Target, a STAS/SEC14 domain-containing protein from Myxococcota: MHTWSLPEQVCLPRGLAAVRGSVFILYHPQQPSVERAQRECHAFRQLHGHFDSVSVLIWSGRPFPPPCAEVRSLYAEAFRSGPSVEAVAWVVDTVLGVGRSIVASISAQMFPLGAETRIFHEPFEAAGWLSARAGEGSGDVDAILDGLDALDRATPELA

Starting design, a 63-residue minibinder: RRRFDFLIVFVFDDDAEDPASAVKLFPYYLSRDDDDDADAARSLVRDLASSFGIDDVPVERIR

The predicted pose of the binder on its target:
Amino acid sequence: MHTWSLPEQVCLPRGLAAVRGSVFILYHPQQPSVERAQRECHAFRQLHGHFDSVSVLIWSGRPFPPPCAEVRSLYAEAFRSGPSVEAVAWVVDTVLGVGRSIVASISAQMFPLGAETRIFHEPFEAAGWLSARAGEGSGDVDAILDGLDALDRATPELA
Amino acid sequence: RRRFDFLIVFVFDDDAEDPASAVKLFPYYLSRDDDDDADAARSLVRDLASSFGIDDVPVERIR
């Protein structure tokens, strides 16, 4: 197993994004700001022309505060203006009270109706599901886990 | 089937004073890349860097 590291020290402020194969990964240890969402949406749009379709994985920290209405609108526009979104995996720690119906409602606001959406409690389960959908550019389970591991290492776990 | 054997990490700095410093890109190419996968990844990285106004992107490899 090879490892990789960012050349910079611990990343602040919080939150990262990644593209692993045809999976766009958002890591939100805290609620994304409008500015952060604008940058993420901008990155997503640049995938247009590089992929026919992608999957989106959203790994939210805890507690999960829903994105505000303005941020949800930004994502809604982006996820309809970049490459086609075929699948959405939410990784949400529900131990502290975020119900699946809340996440599903937010997802329905942000993503087109054609995207298949699932909610997971562990990142490797989401990666497994996305890999099983492989055939339109989803990566192998190993490939998606490498992306999630990179996101975990790049974001300091201060608690 | 085409393999997607690269990773691009976006690091956002909300405290950055200028737009070019607000986003850093870290492309990683897996050890089993071939020329076609590397070219596709470089094309995407070039488009991302251009769109964010980033002039210099470090290149990393993963094994």
């Amino acid at each position: 197993m090879h490892t990789w590291s960012l050349p910079e020290q611990v990343c602040l402020p919080r939150g990262l994004a990644a593209v692993r194969g045809s999976v766009f990964i958002l890591y939100h240890p805290q609620q994304p700001s409008v500015e952060r969402a604008q940058r993420e949406c901008h990155a997503f749009r640049q995938l247009h022309g590089h992929f026919d379709s992608v999957s989106v994985l959203i790994w939210s920290g805890r507690p999960f505060p829903p994105p505000c209405a303005e941020v949800r609108s930004l994502y809604a526009e982006a996820f309809r203006s970049g490459p086609s979104v075929e699948a959405v995996a939410w990784v949400v720690d529900t131990v502290l009270g975020v119900g699946r119906s809340i996440v599903a409602s937010i997802s329905a606001q942000m993503f087109p109706l054609g995207a298949e959406t699932r909610i997971f409690h562990e990142p490797f389960e989401a990666a497994g599901w996305l890999s099983a959908r492989a055939g339109e550019g989803s990566g192998d389970v190993d490939a998606i886990l490498d992306g999630l591991d990179a996101l975990d290492r790049a974001t300091p776990e201060l608690a | 089937r085409r393999r997607f054997d690269f990773l691009i990490v976006f690091v956002f700095d909300d405290d950055a004073e200028d737009p070019a410093s607000a986003v850093k890109l870290f492309p990683y190419y897996l050890s089993r890349d071939d020329d076609d996968d590397a070219d596709a990844a470089r094309s995407l990285v070039r488009d991302l860097a251009s769109s964010f106004g980033i002039d210099d992107v470090p290149v990393e490899r993963i094994r």

The site combines a strand and a helix of the target. The binder's first strand pairs with the target backbone at A17, V19 and G21, while the binder's helix lies along target H42, A43, Q46, L47 and H50. Target R36 and R39 add positive charge at one end, and target W4, S5 and P7 meet the binder's sheet. All structures and binding outcomes here are computed, and none is measured. Replacements are always in the binder, and each round is compared with the working design, the best so far.

Round 1. Status of L44Y/I62Y: predicted affinity falls far below that of the starting design. Binder L44 rests against target L47, H50 and F51; tyrosine keeps the two rings but loses L47. Y62 gives up the isoleucine's contact with target W4, and the binder helix loses its side-chain hydrogen bonds to target H42 and H50. The bulkier rings may unseat the helix, though their effects cannot be separated.

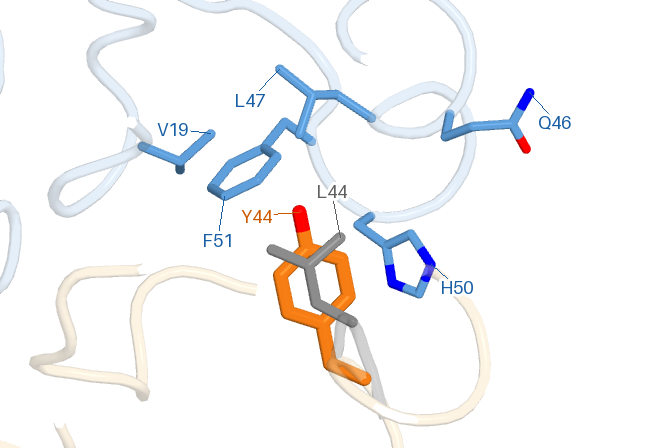
L44Y near target L47, H50 and F51, with the old side chain gray, the new one orange and target residues blue. Throughout, dashed lines are the polar contacts of just the one model drawn; the discussion ignores those that don't recur across predictions.

Round 2. The binder bearing F10D/D13L is predicted to engage the target far less tightly than the working design. No reliable complex emerges. Binder F10 had covered target A17, A18, V19 and A43, whereas D13 was peripheral. A carboxylate on that nonpolar patch would be costly to strip of water, making F10D the likelier cause.

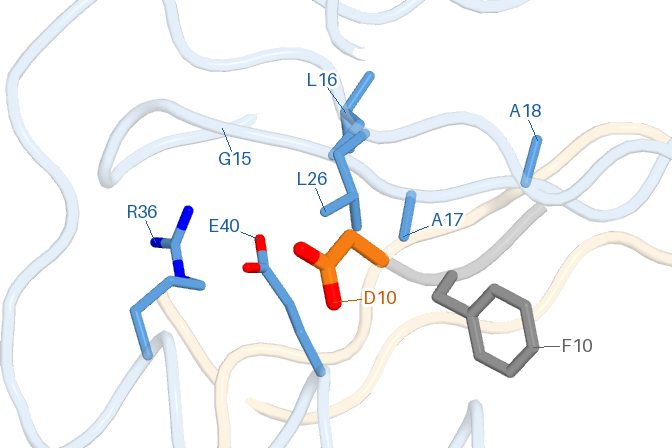
F10D near target A17, A18 and E40, with the variant laid onto the earlier design's pose.

Round 3. Variant F6L/L7D, modelled against the target: a loss in affinity. D7 stays against target W4 and R20 and adds a salt bridge to the arginine. However, L6 lacks the backbone hydrogen bonds that F6 made to target R20 and G21. The new charge pair apparently cannot make up for a frayed strand pairing.

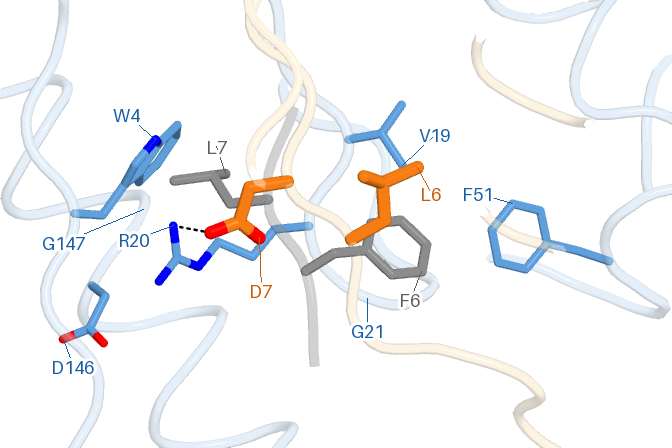
L7D and F6L beside target W4, V19, R20 and G21.

Round 4. In terms of predicted binding, I8L/F12Y/V23Q/Y28M is a long step backward. The variant finds no dependable position on the target. In the working design, binder I8 pairs with target V19, F12 lies on target A17, R36, R39 and E40, and Y28 meets target W4 and S5, while V23 only grazes target R39. With so much disturbed at once, no single cause stands out.

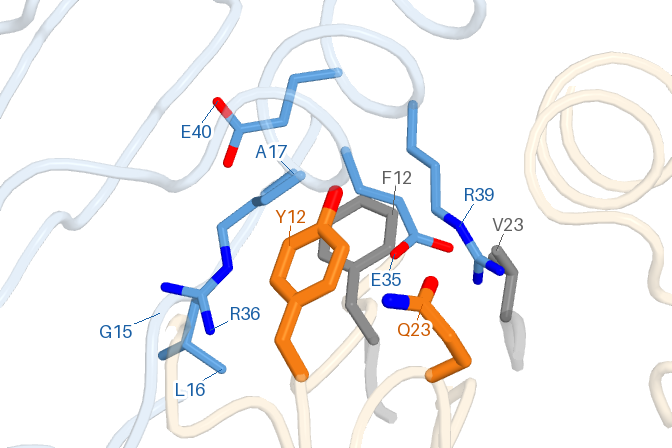
F12Y and V23Q near target A17, R36, R39 and E40.

Round 5. The A22S variant is expected to bind the target more avidly than the working design. Alanine only brushed target R39, and serine settles against it. Binder F12 also gains packing and a backbone hydrogen bond with target G15, extending the strand pairing. A small polar residue seems to suit the arginine's surroundings, and A22S is carried forward.

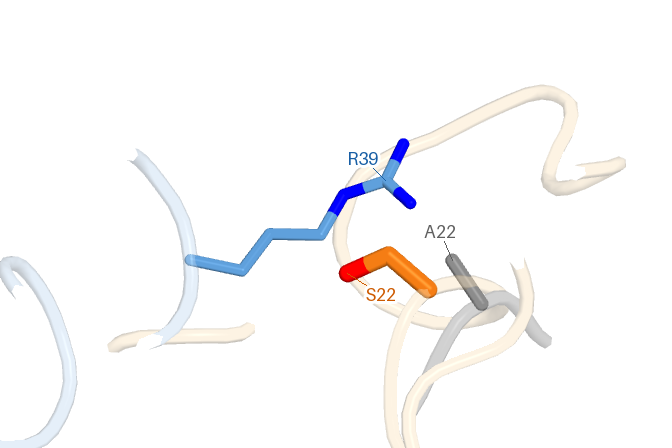
A22S beside target R39.

Round 6. Status of F52A: predicted affinity is greatly diminished. The phenylalanine had rested on target H42 and A43, and with only a methyl group left the binder has no credible docking. This lone replacement suggests that the ring anchors the binder helix, and it may also support the binder's own fold.

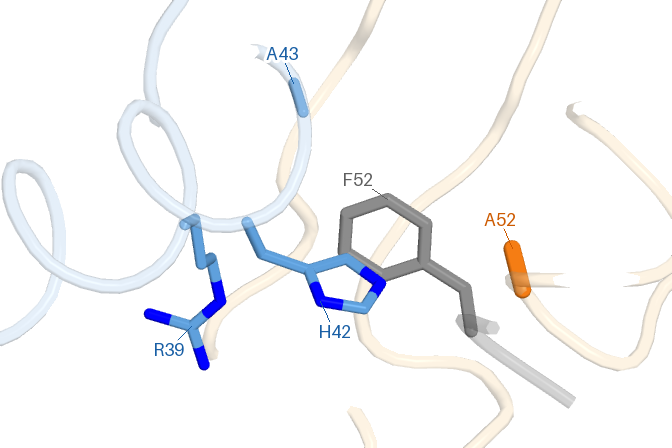
F52A near target R39, H42 and A43.

Round 7. The binder bearing V11F/F26E/Y28N/F52Q is expected to hold the target much less tightly. Q52 trades packing on target H42 and A43 for hydrogen bonds to target R39. E26 keeps target P7 but loses L6 and V10, and N28 drops the hydrogen bond to target S5. F11 shifts from target V10 toward P7, while binder F10 slips off target A18 and V19. The new polar bonds appear to be poor payment for the lost nonpolar cover.

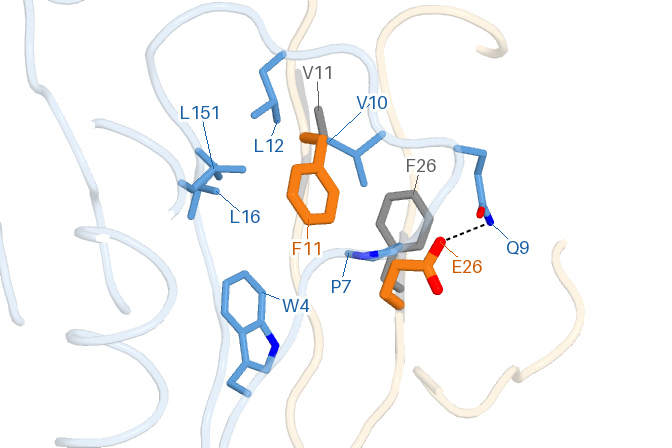
V11F and F26E near target P7, V10 and L16.

Round 8. Variant F26Q/L44V, modelled against the target: a large loss in affinity. No convincing bound arrangement remains. Binder F26 had covered target L6, P7 and V10, and L44 had reached target L47, H50 and F51. Glutamine is polar, and valine is shorter and less suited to a helix, so either could contribute.

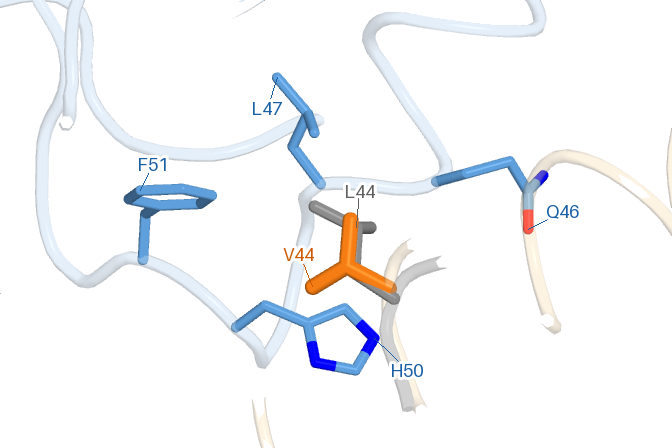
L44V near target L47, H50 and F51.

Round 9. In terms of predicted binding, F4Y/Y28S is an improvement over the working design. Y4 loses the backbone hydrogen bond to target R20 and the packing on target G21 and F51. S28 loses the hydrogen bond to target S5 and only skims W4. These thinner contacts do not explain the gain, and neither replacement can be credited alone. Both are carried forward.

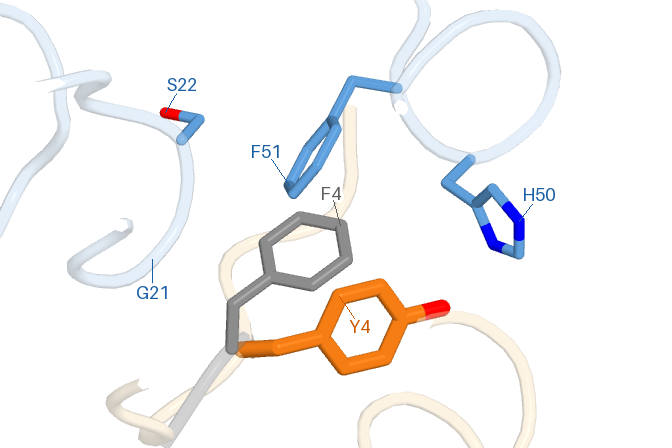
F4Y near target G21, S22, H50 and F51.

Round 10. The D5L/L7E/D14Y/L44P variant is predicted to bind far less avidly. Its placement on the target is unresolved. The replacements remove the salt bridges from binder D5 to target R20 and from binder D14 to target R36 and R39, and put a charge where L7 touched target W4, R20 and I144. Proline may also break the binder helix. Any of these could account for the loss.

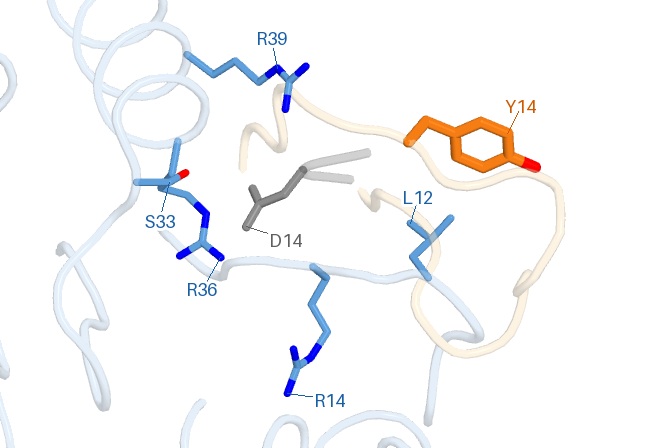
D14Y near target R36 and R39, with the variant laid onto the earlier design's pose.

Round 11. Status of V11M/D14E/S22H/L30I: predicted affinity is sharply reduced. The longer E14 keeps the salt bridge to target R36 but loses the one to R39, and now touches acidic target E35. H22 adds hydrogen bonds to target E35 and R39, M11 exchanges target R14 for L12, and I30 loses target W4. Disturbed charge pairing around R39 is one plausible cause, despite the added bonds.

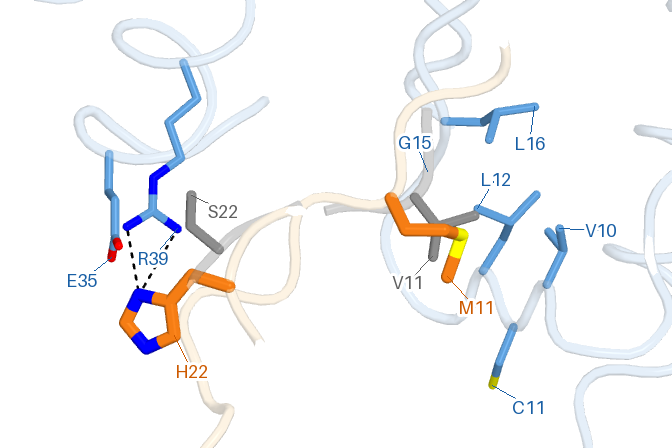
V11M and S22H near target V10, L12, L16, E35 and R39.

Round 12. The binder bearing F10W is predicted to engage the target far less tightly. Tryptophan keeps the phenylalanine's contacts and also reaches target F24. Nearby, though, binder F12 lets go of target G15, and binder D13 loses its backbone hydrogen bond to target R39. The larger ring may wedge the end of the strand away, so extra contact need not mean a better fit.

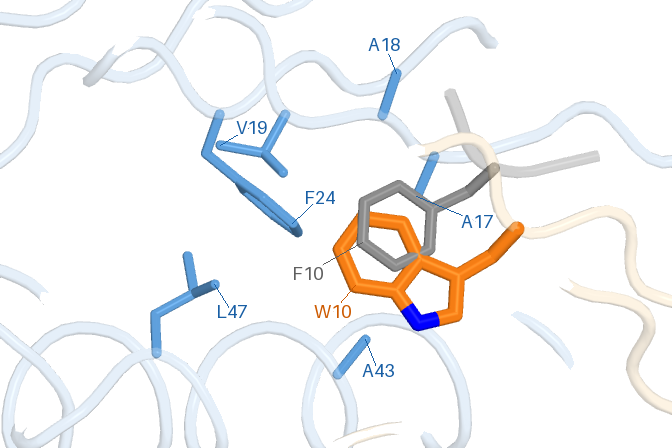
F10W among target A17, A18, V19, F24 and A43.

Round 13. Variant Y29I/A40V, modelled against the target: a loss in affinity. Y29 only grazed target W4, and neither new side chain makes lasting contact with the target. Binder F12 again parts from target G15, although binder V9 gains packing on target W4. The effect is probably indirect, perhaps through the binder's own packing.

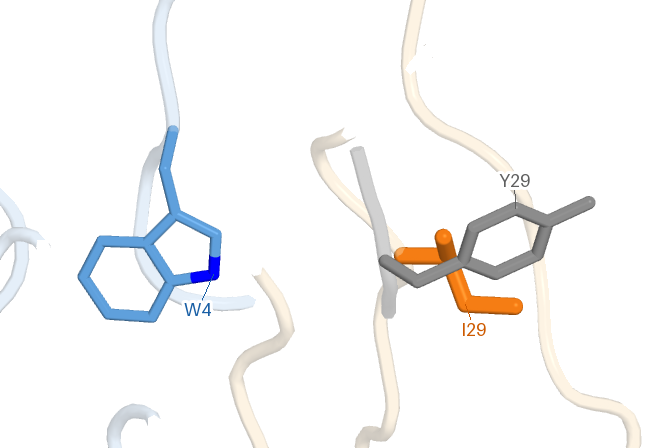
Y29I near target W4.

Round 14. In terms of predicted binding, S22A/F26Q/L30K/L44V is a step backward. Q26 leaves target P7, and V44 keeps target H50 but no longer reaches L47. K30 exchanges packing on target H2 and W4 for a salt bridge to target D146, at the price of lying near positive target R20. A22 still touches target R39. Reduced nonpolar contact is a reasonable explanation, though this round also undoes an earlier gain.

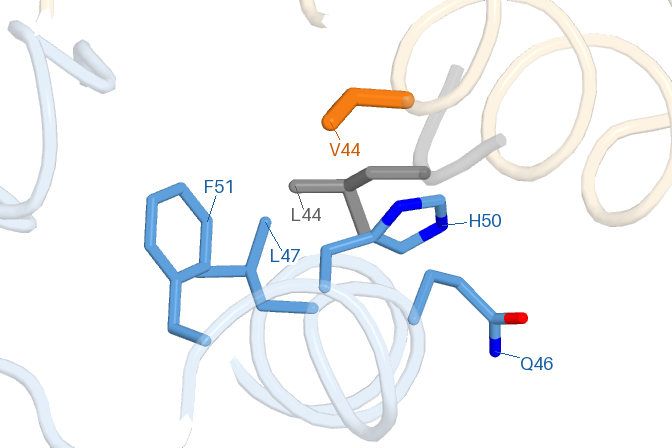
L44V beside target Q46, L47, H50 and F51.

Round 15. The I8V variant is predicted to bind less avidly than the working design. The backbone hydrogen bond to target V19 survives, and the contacts offer no explanation. The missing methyl group may matter for packing that holds the binder's strand in place.

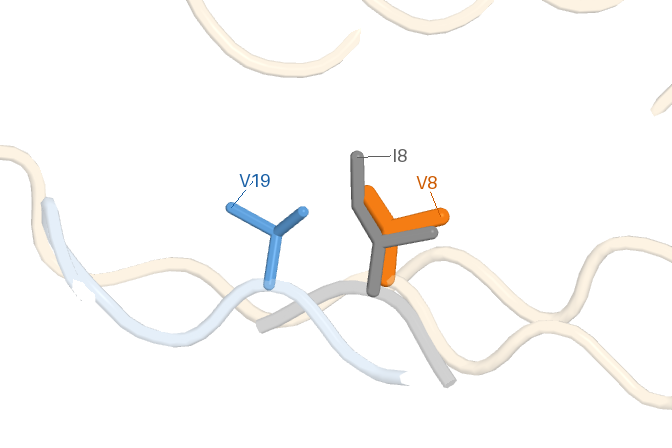
I8V beside target V19.

Round 16. Status of D15L/S51A/E60R/I62V: predicted affinity improves over the working design. L15 lies on target P13, where aspartate had only brushed target R39. Positions 60 and 62 come into contact, with R60 hydrogen bonding to target S5 and V62 resting on target W4 and S5. A51 gives up serine's side-chain hydrogen bond to target H42 but keeps the backbone bond and the packing on H42 and Q46. Wider coverage at the edges may explain the gain, and all four are carried forward together.

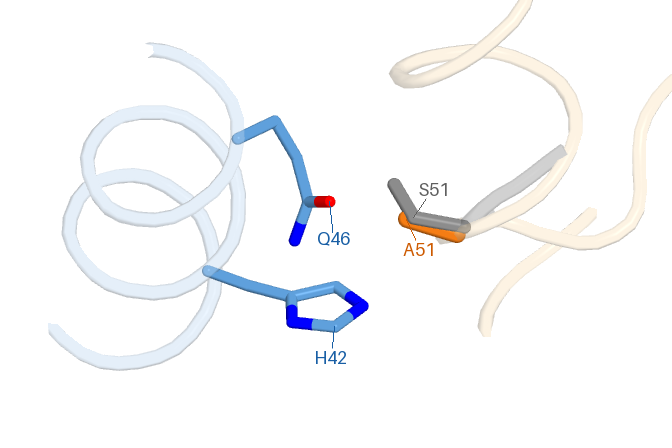
S51A beside target H42 and Q46.

Round 17. The binder bearing V9A/R63K is expected to engage the target less tightly. Valine had touched target P7, whereas alanine makes only faint contact with target L6, A17 and A18. Position 63 stays clear of the target, but binder R60 loses its hydrogen bond to target S5. Removing a branched, strand-favoring side chain from the interface seems the likelier cause.

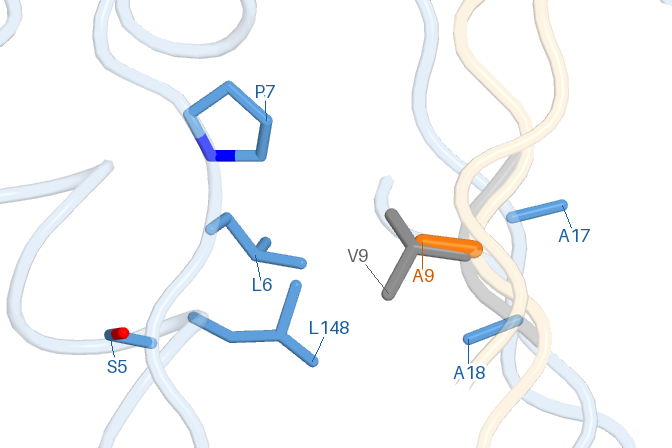
V9A near target L6, P7, A17 and A18.

Round 18. Variant F6S/F12Q/S28W/F52N, modelled against the target: a large loss in affinity. The complex has no trustworthy geometry. Polar residues replace F6 at the pairing with target G21, F12 on target G15, R36, R39 and E40, and F52 on target R39, H42 and A43. Tryptophan also adds bulk where S28 has come to hydrogen bond with target S5. Round 6 suggests that losing the F52 ring could be enough.

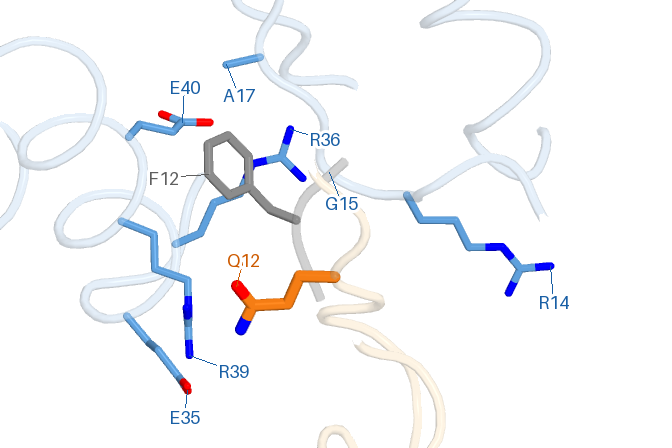
F12Q near target G15, R36, R39 and E40.

Round 19. In terms of predicted binding, R1M/F10Y/S22K/F52Y is a major step backward. Y10 keeps the phenylalanine's contacts but brings a hydroxyl to a nonpolar patch. Y52 hydrogen bonds to the backbone of target R39 and A43 yet no longer packs against them. K22 pairs with target E35 while crowding positive R39, and M1 loses a faint touch on target A134. Buried hydroxyls and charge repulsion are both plausible costs.

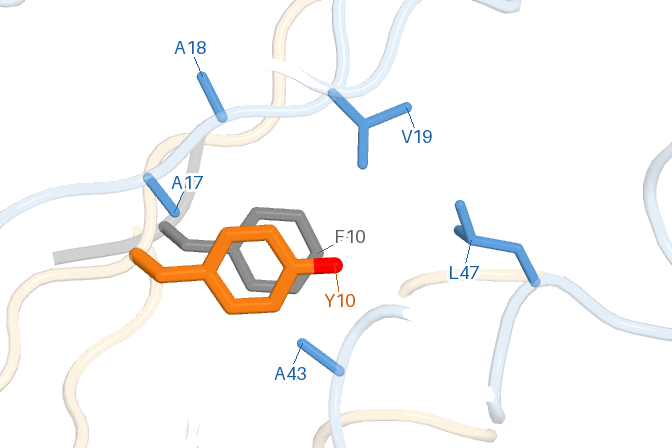
F10Y among target A17, A18, V19, A43 and L47.

The best design overall comes from round 16 and carries F4Y/D15L/A22S/Y28S/S51A/E60R/I62V. It has a confidently modelled interface and is predicted to bind far better than the starting design.

Final sequence: RRRYDFLIVFVFDDLAEDPASSVKLFPSYLSRDDDDDADAARSLVRDLASAFGIDDVPVRRVR

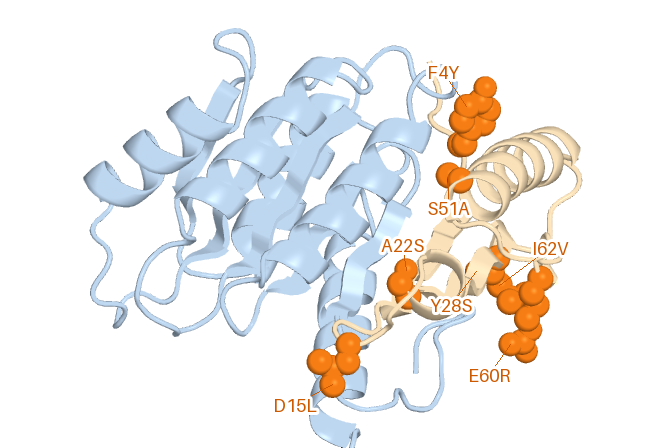
The whole final complex, with the target pale blue, the binder pale orange and the side chains that differ from the start as orange spheres.

The predictions favor a binder whose positions 6, 8, 10 and 12 pair with target G21, V19, A17 and G15. They favor phenylalanine at binder position 10, over target A17 to V19 and A43, and at 52, against target H42 and A43. Isoleucine is preferred to valine at 8, and a small serine to alanine at 22, beside target R39.

Evidence from combined replacements is less certain. It supports keeping binder F6 and F12 on the pairing strand, L44 against target L47 and H50, V9 and F26 on target P7, and aspartates at 5 and 14 opposite target R20 and R36. At the edges, L15 on target P13 and R60 and V62 near target W4 and S5 belong to a favorable set.

The predictions argue against enlarging F10, shrinking F52, making either more polar, or giving up nonpolar packing and backbone pairing for a new salt bridge or side-chain hydrogen bond.